# Substitutions in a nanobody directed at NusG

The surface covered by this nanobody lay across several strands of the bacterial transcription termination/antitermination protein NusG and the loops beside them, with a helix along one edge. It mixed aromatic and aliphatic side chains with charged groups and exposed backbone. All structures and binding effects described here were computed, and none was measured.

Target sequence: MAWYVAHTRSGCEQKVKSSIEQQAKVLGLRDKIFRVIVPQEEHREIVRGSRTTVKHKVYPGYVFIEMILTDDTWALVKNTENVTHFLGTAREPMPIKESEMQTILKRMGMQADGPIIDLAVGDRVVVLIGPFADFNGIIQEIDYDKQKSKVLLSVFGRETPVELSFNEIEKTSDA

Starting nanobody: DVQLQASGGGSVQAGGSLRLSCVASQNMIYGYPMGWYRQVPGSQRERVALILLSLTSYAGSVEGRFTISRDNAKNSIYLQMNNLKPEDSAVYYCRAEFFSLYWGQGTQVTVSS

In silico complex, binder last:
């Protein structure tokens, strides 16, 4: 069992998700196709002079499928309308790295359930994604309403303040 | 406003190699869909290679000869093109899709027989 990525026609990601879920039920493949996701995050935009929250796809043109790769599951996904191909080789789909997928699922959980607010000024954190991944820092400022923090990172021997969202950092147990 | 700057094109003989580079102006390449496309005059741009996280895919005509890769420290993606053929001659573009679609400037690749 692993996560695979299907490329879709632009704008068809949710339709593809629904179709795969529906066909898995019809074809009795629910014991092999478990989750189908279209990763999204909220983004604030100015619309007609007002701030609004809209959802943006993190990976436009892609659908993520947790499944056991068999001839049946491969054919189901490949033959779904608006699916162009799997990422991988010409001969078979290749699974996404588990660590990369866990990061995506963590971001989805933050968006679905709201933030886990156990972060405070002075907390030690590690950066989970982005160019500062694996760097450690200390929270200097925090905005719970915007779910953002200013984290002082040690980068190449210099302390660098960086603005990071709550889902980009994780509190560490180190004192 | 993401800017993508592609470079590394040039002229080579058939069987030769080139390495294209694409540098993003902002830290947006990690984890986001990026890729290389190419265009011959009078034709539509065609997909050459895609990269999403650690996964890649290639057009059938280049699979086994071209390799897309990413260097997060340099905020860059690359296209290593080996065993080049005259049919690979085109303008190559890098592409990123975040909240909007961004294209780099084209870089010319010319392969002589």
């Amino acid at each position: 069992m692993a996560w695979y990525v299907a490329h879709t026609r632009s704008g068809c990601e949710q339709k593809v998700k629904s179709s795969i879920e529906q066909q898995a039920k019809v074809l009795g493949l629910r014991d092999k196709i478990f989750r189908v996701i279209v990763p999204q995050e909220e983004h604030r935009e100015i619309v007609r002079g007002s701030r609004t929250t809209v959802k943006h796809k993190v990976y436009p043109g892609y659908v993520f499928i947790e499944m056991i790769l068999t001839d049946d599951t491969w054919a189901l996904v490949k033959n779904t309308e608006n699916v162009t191909h799997f990422l991988g080789t010409a001969r078979e789909p290749m699974p996404i790295k588990e660590s990369e997928m866990q990061t995506i699922l963590k971001r989805m959980g933050m968006q679905a359930d709201g933030p886990i607010i156990d972060l405070a000024v002075g907390d030690r954190v590690v950066v989970l994604i982005g160019p500062f991944a694996d760097f450690n820092g200390i929270i200097q400022e925090i905005d719970y309403d915007k779910q953002k923090s200013k984290v002082l990172l040690s980068v190449f021997g210099r302390e660098t303040p960086v603005e990071l969202s709550f889902n980009e950092i994780e509190k560490t147990s180190d004192a | 406003d993401v800017q993508l700057q592609a470079s590394g094109g040039g002229s080579v003989q058939a069987g030769g190699s080139l390495r294209l580079s694409c540098v993003a102006s902002q830290n947006m390449i990690y984890g986001y869909p990026m890729g290389w496309y190419r265009q011959v005059p009078g034709s539509q741009r065609e997909r050459v290679a895609l990269i999403l996280l650690s996964l890649t895919s290639y057009a059938g005509s280049v699979e086994g000869r071209f390799t897309i890769s990413r260097d997060n420290a340099k905020n860059s993606i690359y296209l290593q093109m080996n065993n080049l053929k005259p049919e690979d001659s085109a303008v190559y573009y890098c592409r990123a899709e975040f909240f909007s679609l961004y294209w780099g400037q084209g870089t010319q690749v010319t392969v002589s027989s």

Residues are numbered sequentially along each chain, not by an antibody scheme. At the outset, the nanobody's CDR1 rested on target Y59 and Y62, CDR2 reached from target L87 to E100, and CDR3 met target H56 and P60. Each mutant was compared with the working design, the best sequence found up to that point.

## P33L

P33L, in CDR1, was predicted to stabilize the complex. Leucine lay against target Y59 and Y62, as proline had, but the nanobody shifted. Binder L53 reached target I104 and binder S57 formed a hydrogen bond to the backbone of target G88, while a few other CDR2 contacts lapsed. The longer, more flexible side chain may have allowed better seating on the tyrosines. This mutant became the working design.

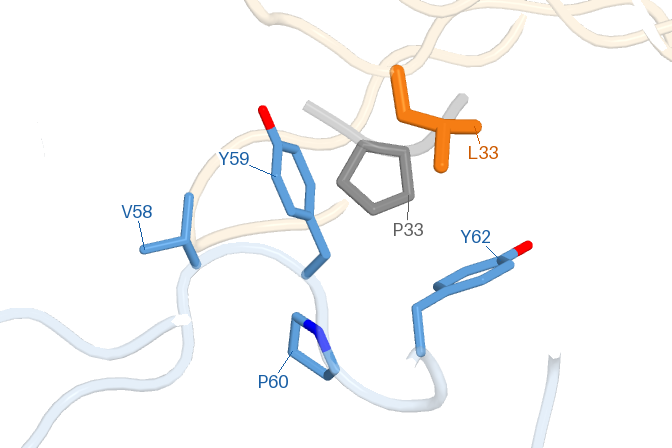
P33L beside target Y59 and Y62, with the old side chain in gray, the new one in orange and target residues in blue. The close-ups each come from a single predicted structure, whose polar contacts are dashed; a bond that most other predictions lack is treated as absent in the text.

## L50N

The CDR2 substitution L50N was predicted to destabilize the complex severely. Leucine had rested against target L87, whereas the mutant could not be placed on the target with confidence. A polar amide was probably a poor partner for that hydrocarbon side chain, and L50 was retained.

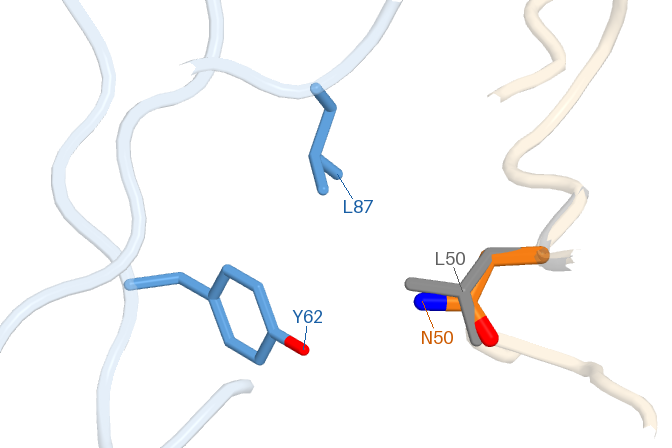
L50N near target Y62 and L87, with the mutant laid onto the earlier design's pose.

## E97P

A large predicted loss of stability followed E97P in CDR3. Glutamate had lain against target P60, and no reliable binding arrangement emerged without it. Proline restricts the backbone and lacks an amide hydrogen, so it may have distorted the base of the loop. E97 stayed.

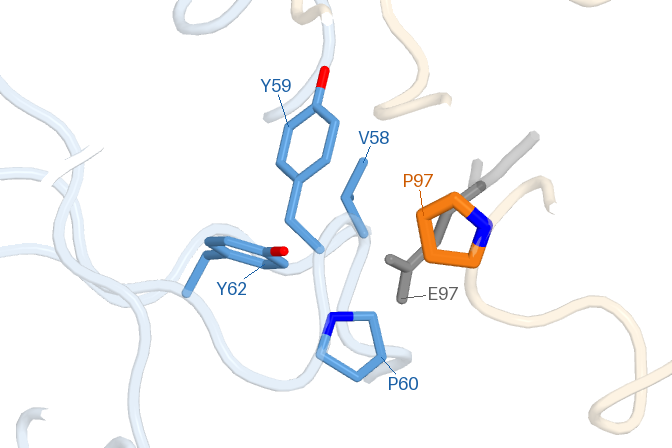
E97P near target V58, Y59, P60 and Y62.

## L55F

L55F, in CDR2, was predicted to be strongly destabilizing. Leucine had nestled among target L87, M94 and I96, but the mutant's position on the target was uncertain. Although phenylalanine is also hydrophobic, its rigid ring may have been too bulky for this patch. The substitution was dropped.

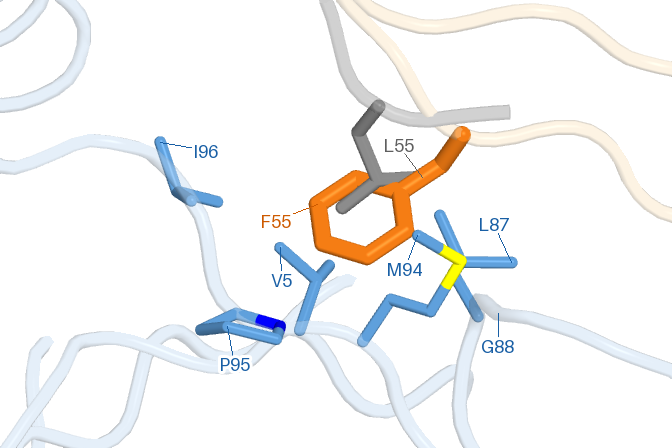
L55F with target L87, M94 and I96.

## L55I

L55I was predicted to destabilize the complex. Isoleucine still met target M94 and I96 and added P95, but it lost L87. The backbone hydrogen bond between binder Y58 and target G88 also disappeared. Since the two side chains are isomers, the cost probably came from moving the branch closer to the backbone. Leucine was kept.

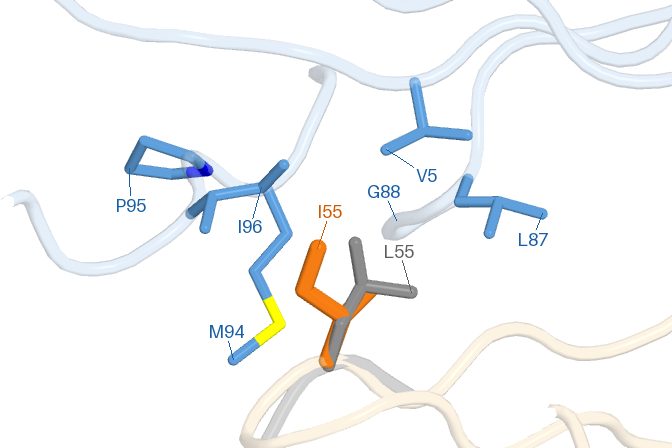
L55I with target L87, M94, P95 and I96, the old binder laid onto the new pose.

## S54D

The complex was predicted to be much less stable with S54D in CDR2. Serine had hydrogen-bonded to target E100 through both its side chain and its backbone. Aspartate kept the backbone bond and gained a salt bridge to target K97, but it placed a negative charge beside E100. Repulsion and the loss of the hydroxyl bond apparently outweighed the new ion pair, and serine remained.

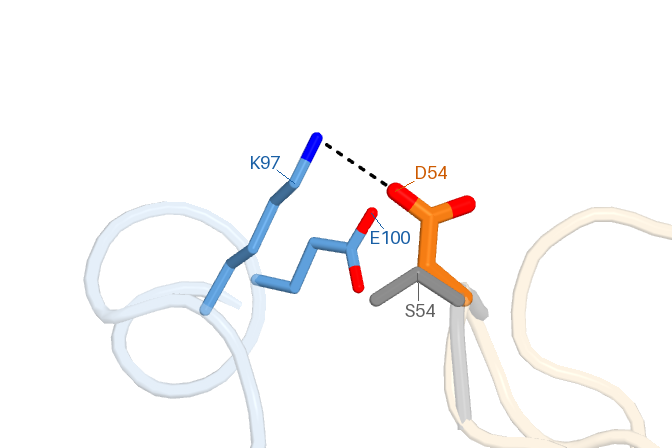
S54D with target K97 and E100, the old binder laid onto the new pose.

## L55A

L55A was predicted to destabilize the complex greatly. Alanine only grazed target M94 and I96 and no longer reached L87. Binder T56 gained a backbone hydrogen bond to target G88, but binder Y58 lost its own, and S57 no longer packed there. A methyl group probably left the hydrophobic patch underfilled, so leucine again stayed.

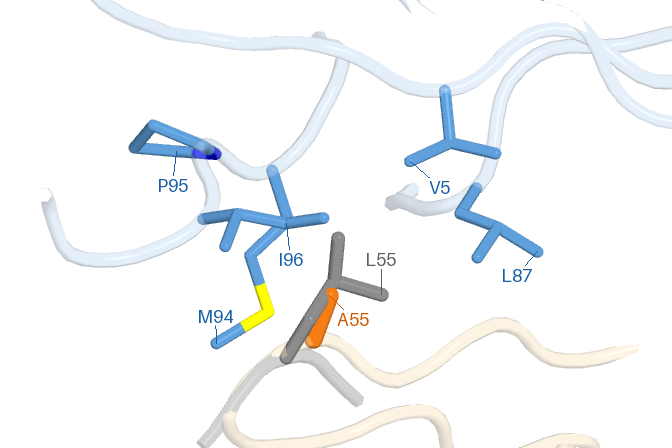
L55A with target L87, M94 and I96.

## L53F

For L53F, in CDR2, the prediction was a more stable complex. Like leucine, phenylalanine lay against E100 and I104 of the target helix, and its broader face may have covered them more fully. Nearby, binder L52 took over the contact with target I96 from binder L55. The working design now carried P33L + L53F.

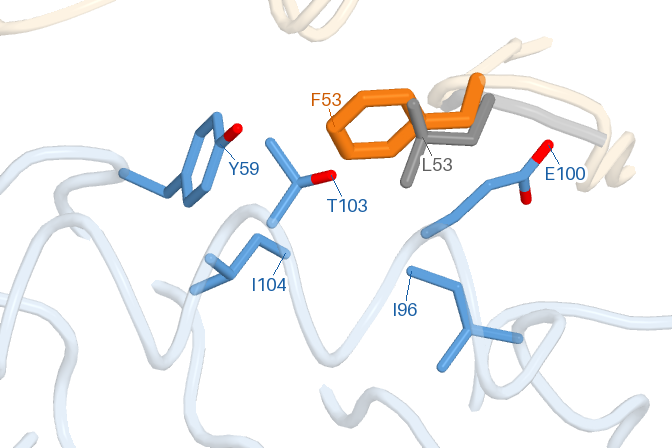
L53F with target E100, T103 and I104.

## F53W

F53W was predicted to destabilize the complex sharply. Tryptophan kept the contacts with target E100 and I104, while binder L52 lost target I96. These modest changes did not account for so large a penalty, although the indole may have been too big to settle against the helix. F53 was retained.

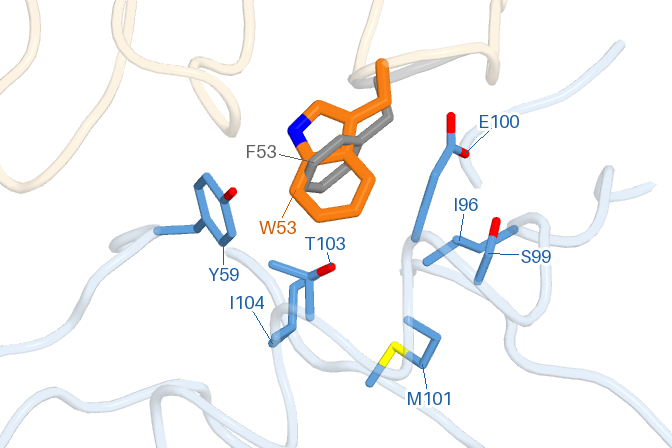
F53W with target I96, E100 and I104.

## F99N

Predicted stability fell steeply with F99N in CDR3. Phenylalanine had packed against target E41, H56, K57 and V58, and its backbone had hydrogen-bonded to that of V58. Asparagine made only a hydrogen bond to E41. Contacts from binder L33, R47 and L52 were lost as well, suggesting that the ring had helped seat the whole nanobody. F99 was kept.

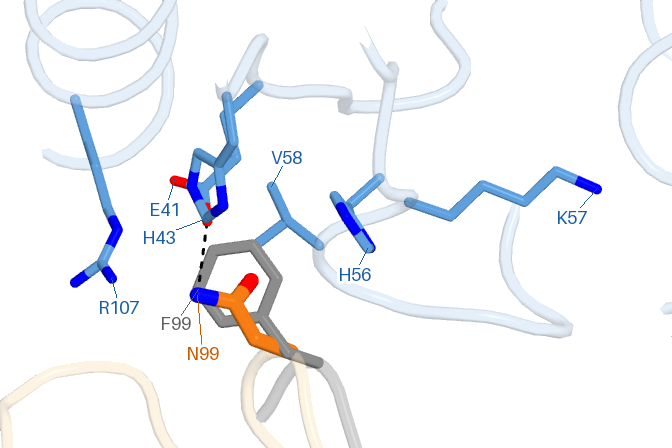
F99N with target E41, H56, K57 and V58.

## T56A

T56A, in CDR2, was predicted to leave stability essentially unchanged. Both threonine and alanine merely brushed target G88, so the threonine side chain seemed to contribute little. Binder L55 regained target I96 without a clear benefit, and the working design kept T56.

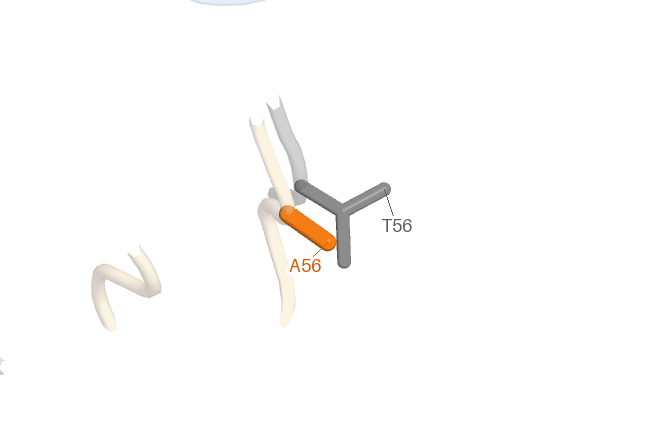
A close-up of T56A, with no target residue near enough to be drawn.

## R95F

Marked destabilization was predicted for R95F, at the start of CDR3. Arginine had only skimmed target Y62, and phenylalanine made no consistent target contact. Binder L52 lost target F64 and I96, although binder T56 gained a backbone bond to target G88. The effect was probably indirect, perhaps through the support R95 gave to neighboring loops. Arginine stayed.

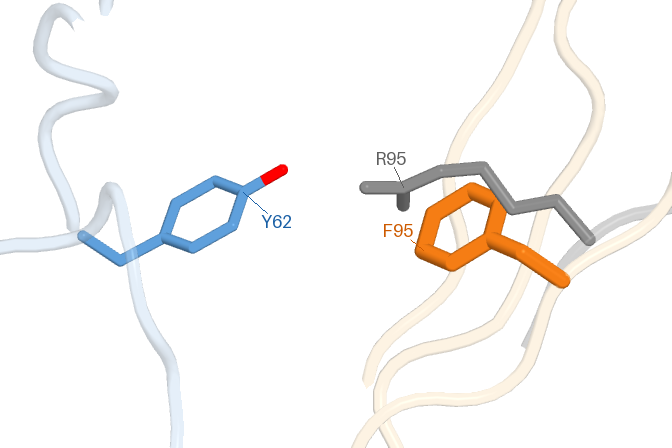
R95F near target Y62.

## S57T

The CDR2 substitution S57T was predicted to destabilize the complex substantially. Threonine preserved serine's packing against target L87 and G88 and its hydrogen bond to the G88 backbone. However, binder L50 lost target L87 and binder L52 lost target I96. The extra methyl group may have crowded the loop, but the contacts gave no firm explanation. The mutant was set aside.

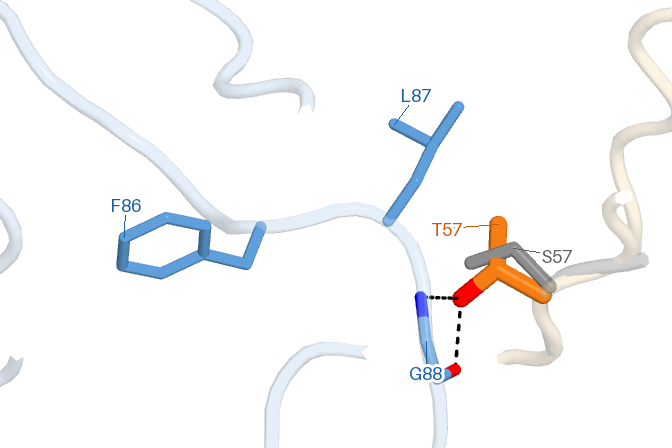
S57T with target L87 and G88, the old binder laid onto the new pose.

## F98Y

With F98Y in CDR3, the complex was predicted to be less stable. Phenylalanine had rested on target V58 and R107. Tyrosine kept V58, met target Y59 and hydrogen-bonded to target E41, but gave up R107. Accommodating the hydroxyl may have drawn the ring out of a better position, and F98 remained.

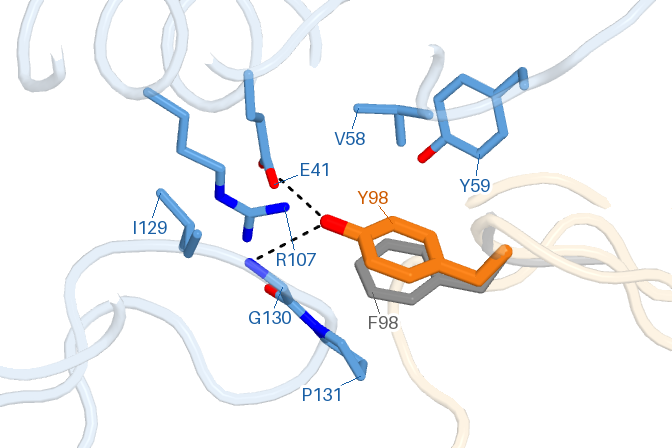
F98Y with target E41, V58, Y59 and R107, the old binder laid onto the new pose.

## S57D

S57D was predicted to stabilize the complex. Aspartate kept the contact with target L87 and the hydrogen bond to the G88 backbone, though it no longer packed against G88. Binder L55 regained target I96. Binder L50 and L52 lost the same contacts as in S57T, so those losses could not explain the opposite outcomes. A carboxylate may accept a stronger hydrogen bond than a hydroxyl does, without threonine's branching beside the backbone. The substitution was carried forward.

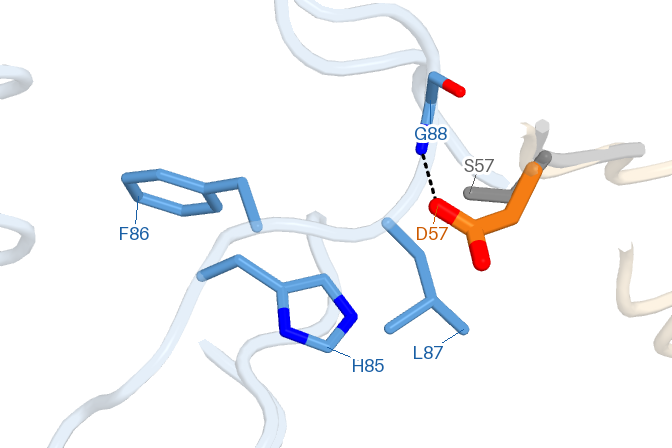
S57D with target H85, L87 and G88.

## The resulting design

The best design combined P33L + L53F + S57D. It was predicted to form a far more stable complex than the starting nanobody, and its interface was modelled with confidence.

Final nanobody: DVQLQASGGGSVQAGGSLRLSCVASQNMIYGYLMGWYRQVPGSQRERVALILFSLTDYAGSVEGRFTISRDNAKNSIYLQMNNLKPEDSAVYYCRAEFFSLYWGQGTQVTVSS

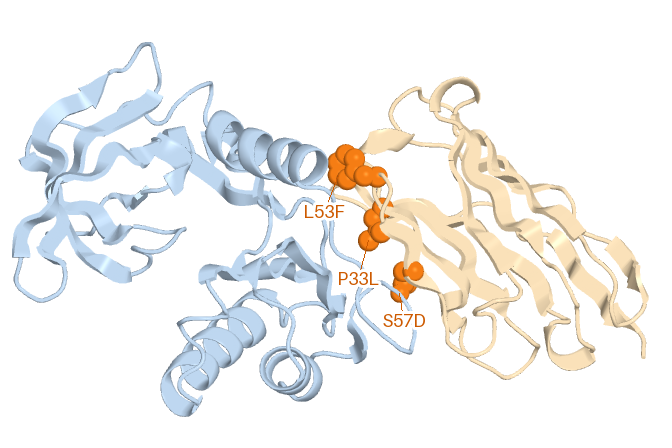
The whole final complex, with the target in pale blue, the binder in pale orange and the side chains that differ from the start as orange spheres.

## What the predictions favored against NusG

The predictions favored hydrophobic side chains of closely matched shape. Leucine suited binder position 33, against target Y59 and Y62, and position 55, against target L87, M94 and I96. Phenylalanine suited position 53 on the target helix, position 98 against target V58 and R107, and position 99 along target H56 to V58.

The favored polar groups were serine at binder position 54, bonding to target E100, and aspartate at 57, bonding to the backbone of target G88. Framework residues, which were not varied, completed the interface: binder R47 met target H85, and binder E63 formed a salt bridge with target R91.

The predictions argued against a negative charge beside target E100, asparagine at binder positions 50 or 99, and proline at 97. Even conservative changes, such as tryptophan at 53, isoleucine at 55, threonine at 57 and tyrosine at 98, were disfavored. Slight contact with the target did not guarantee freedom to substitute: binder T56 tolerated alanine, but binder R95 did not tolerate phenylalanine.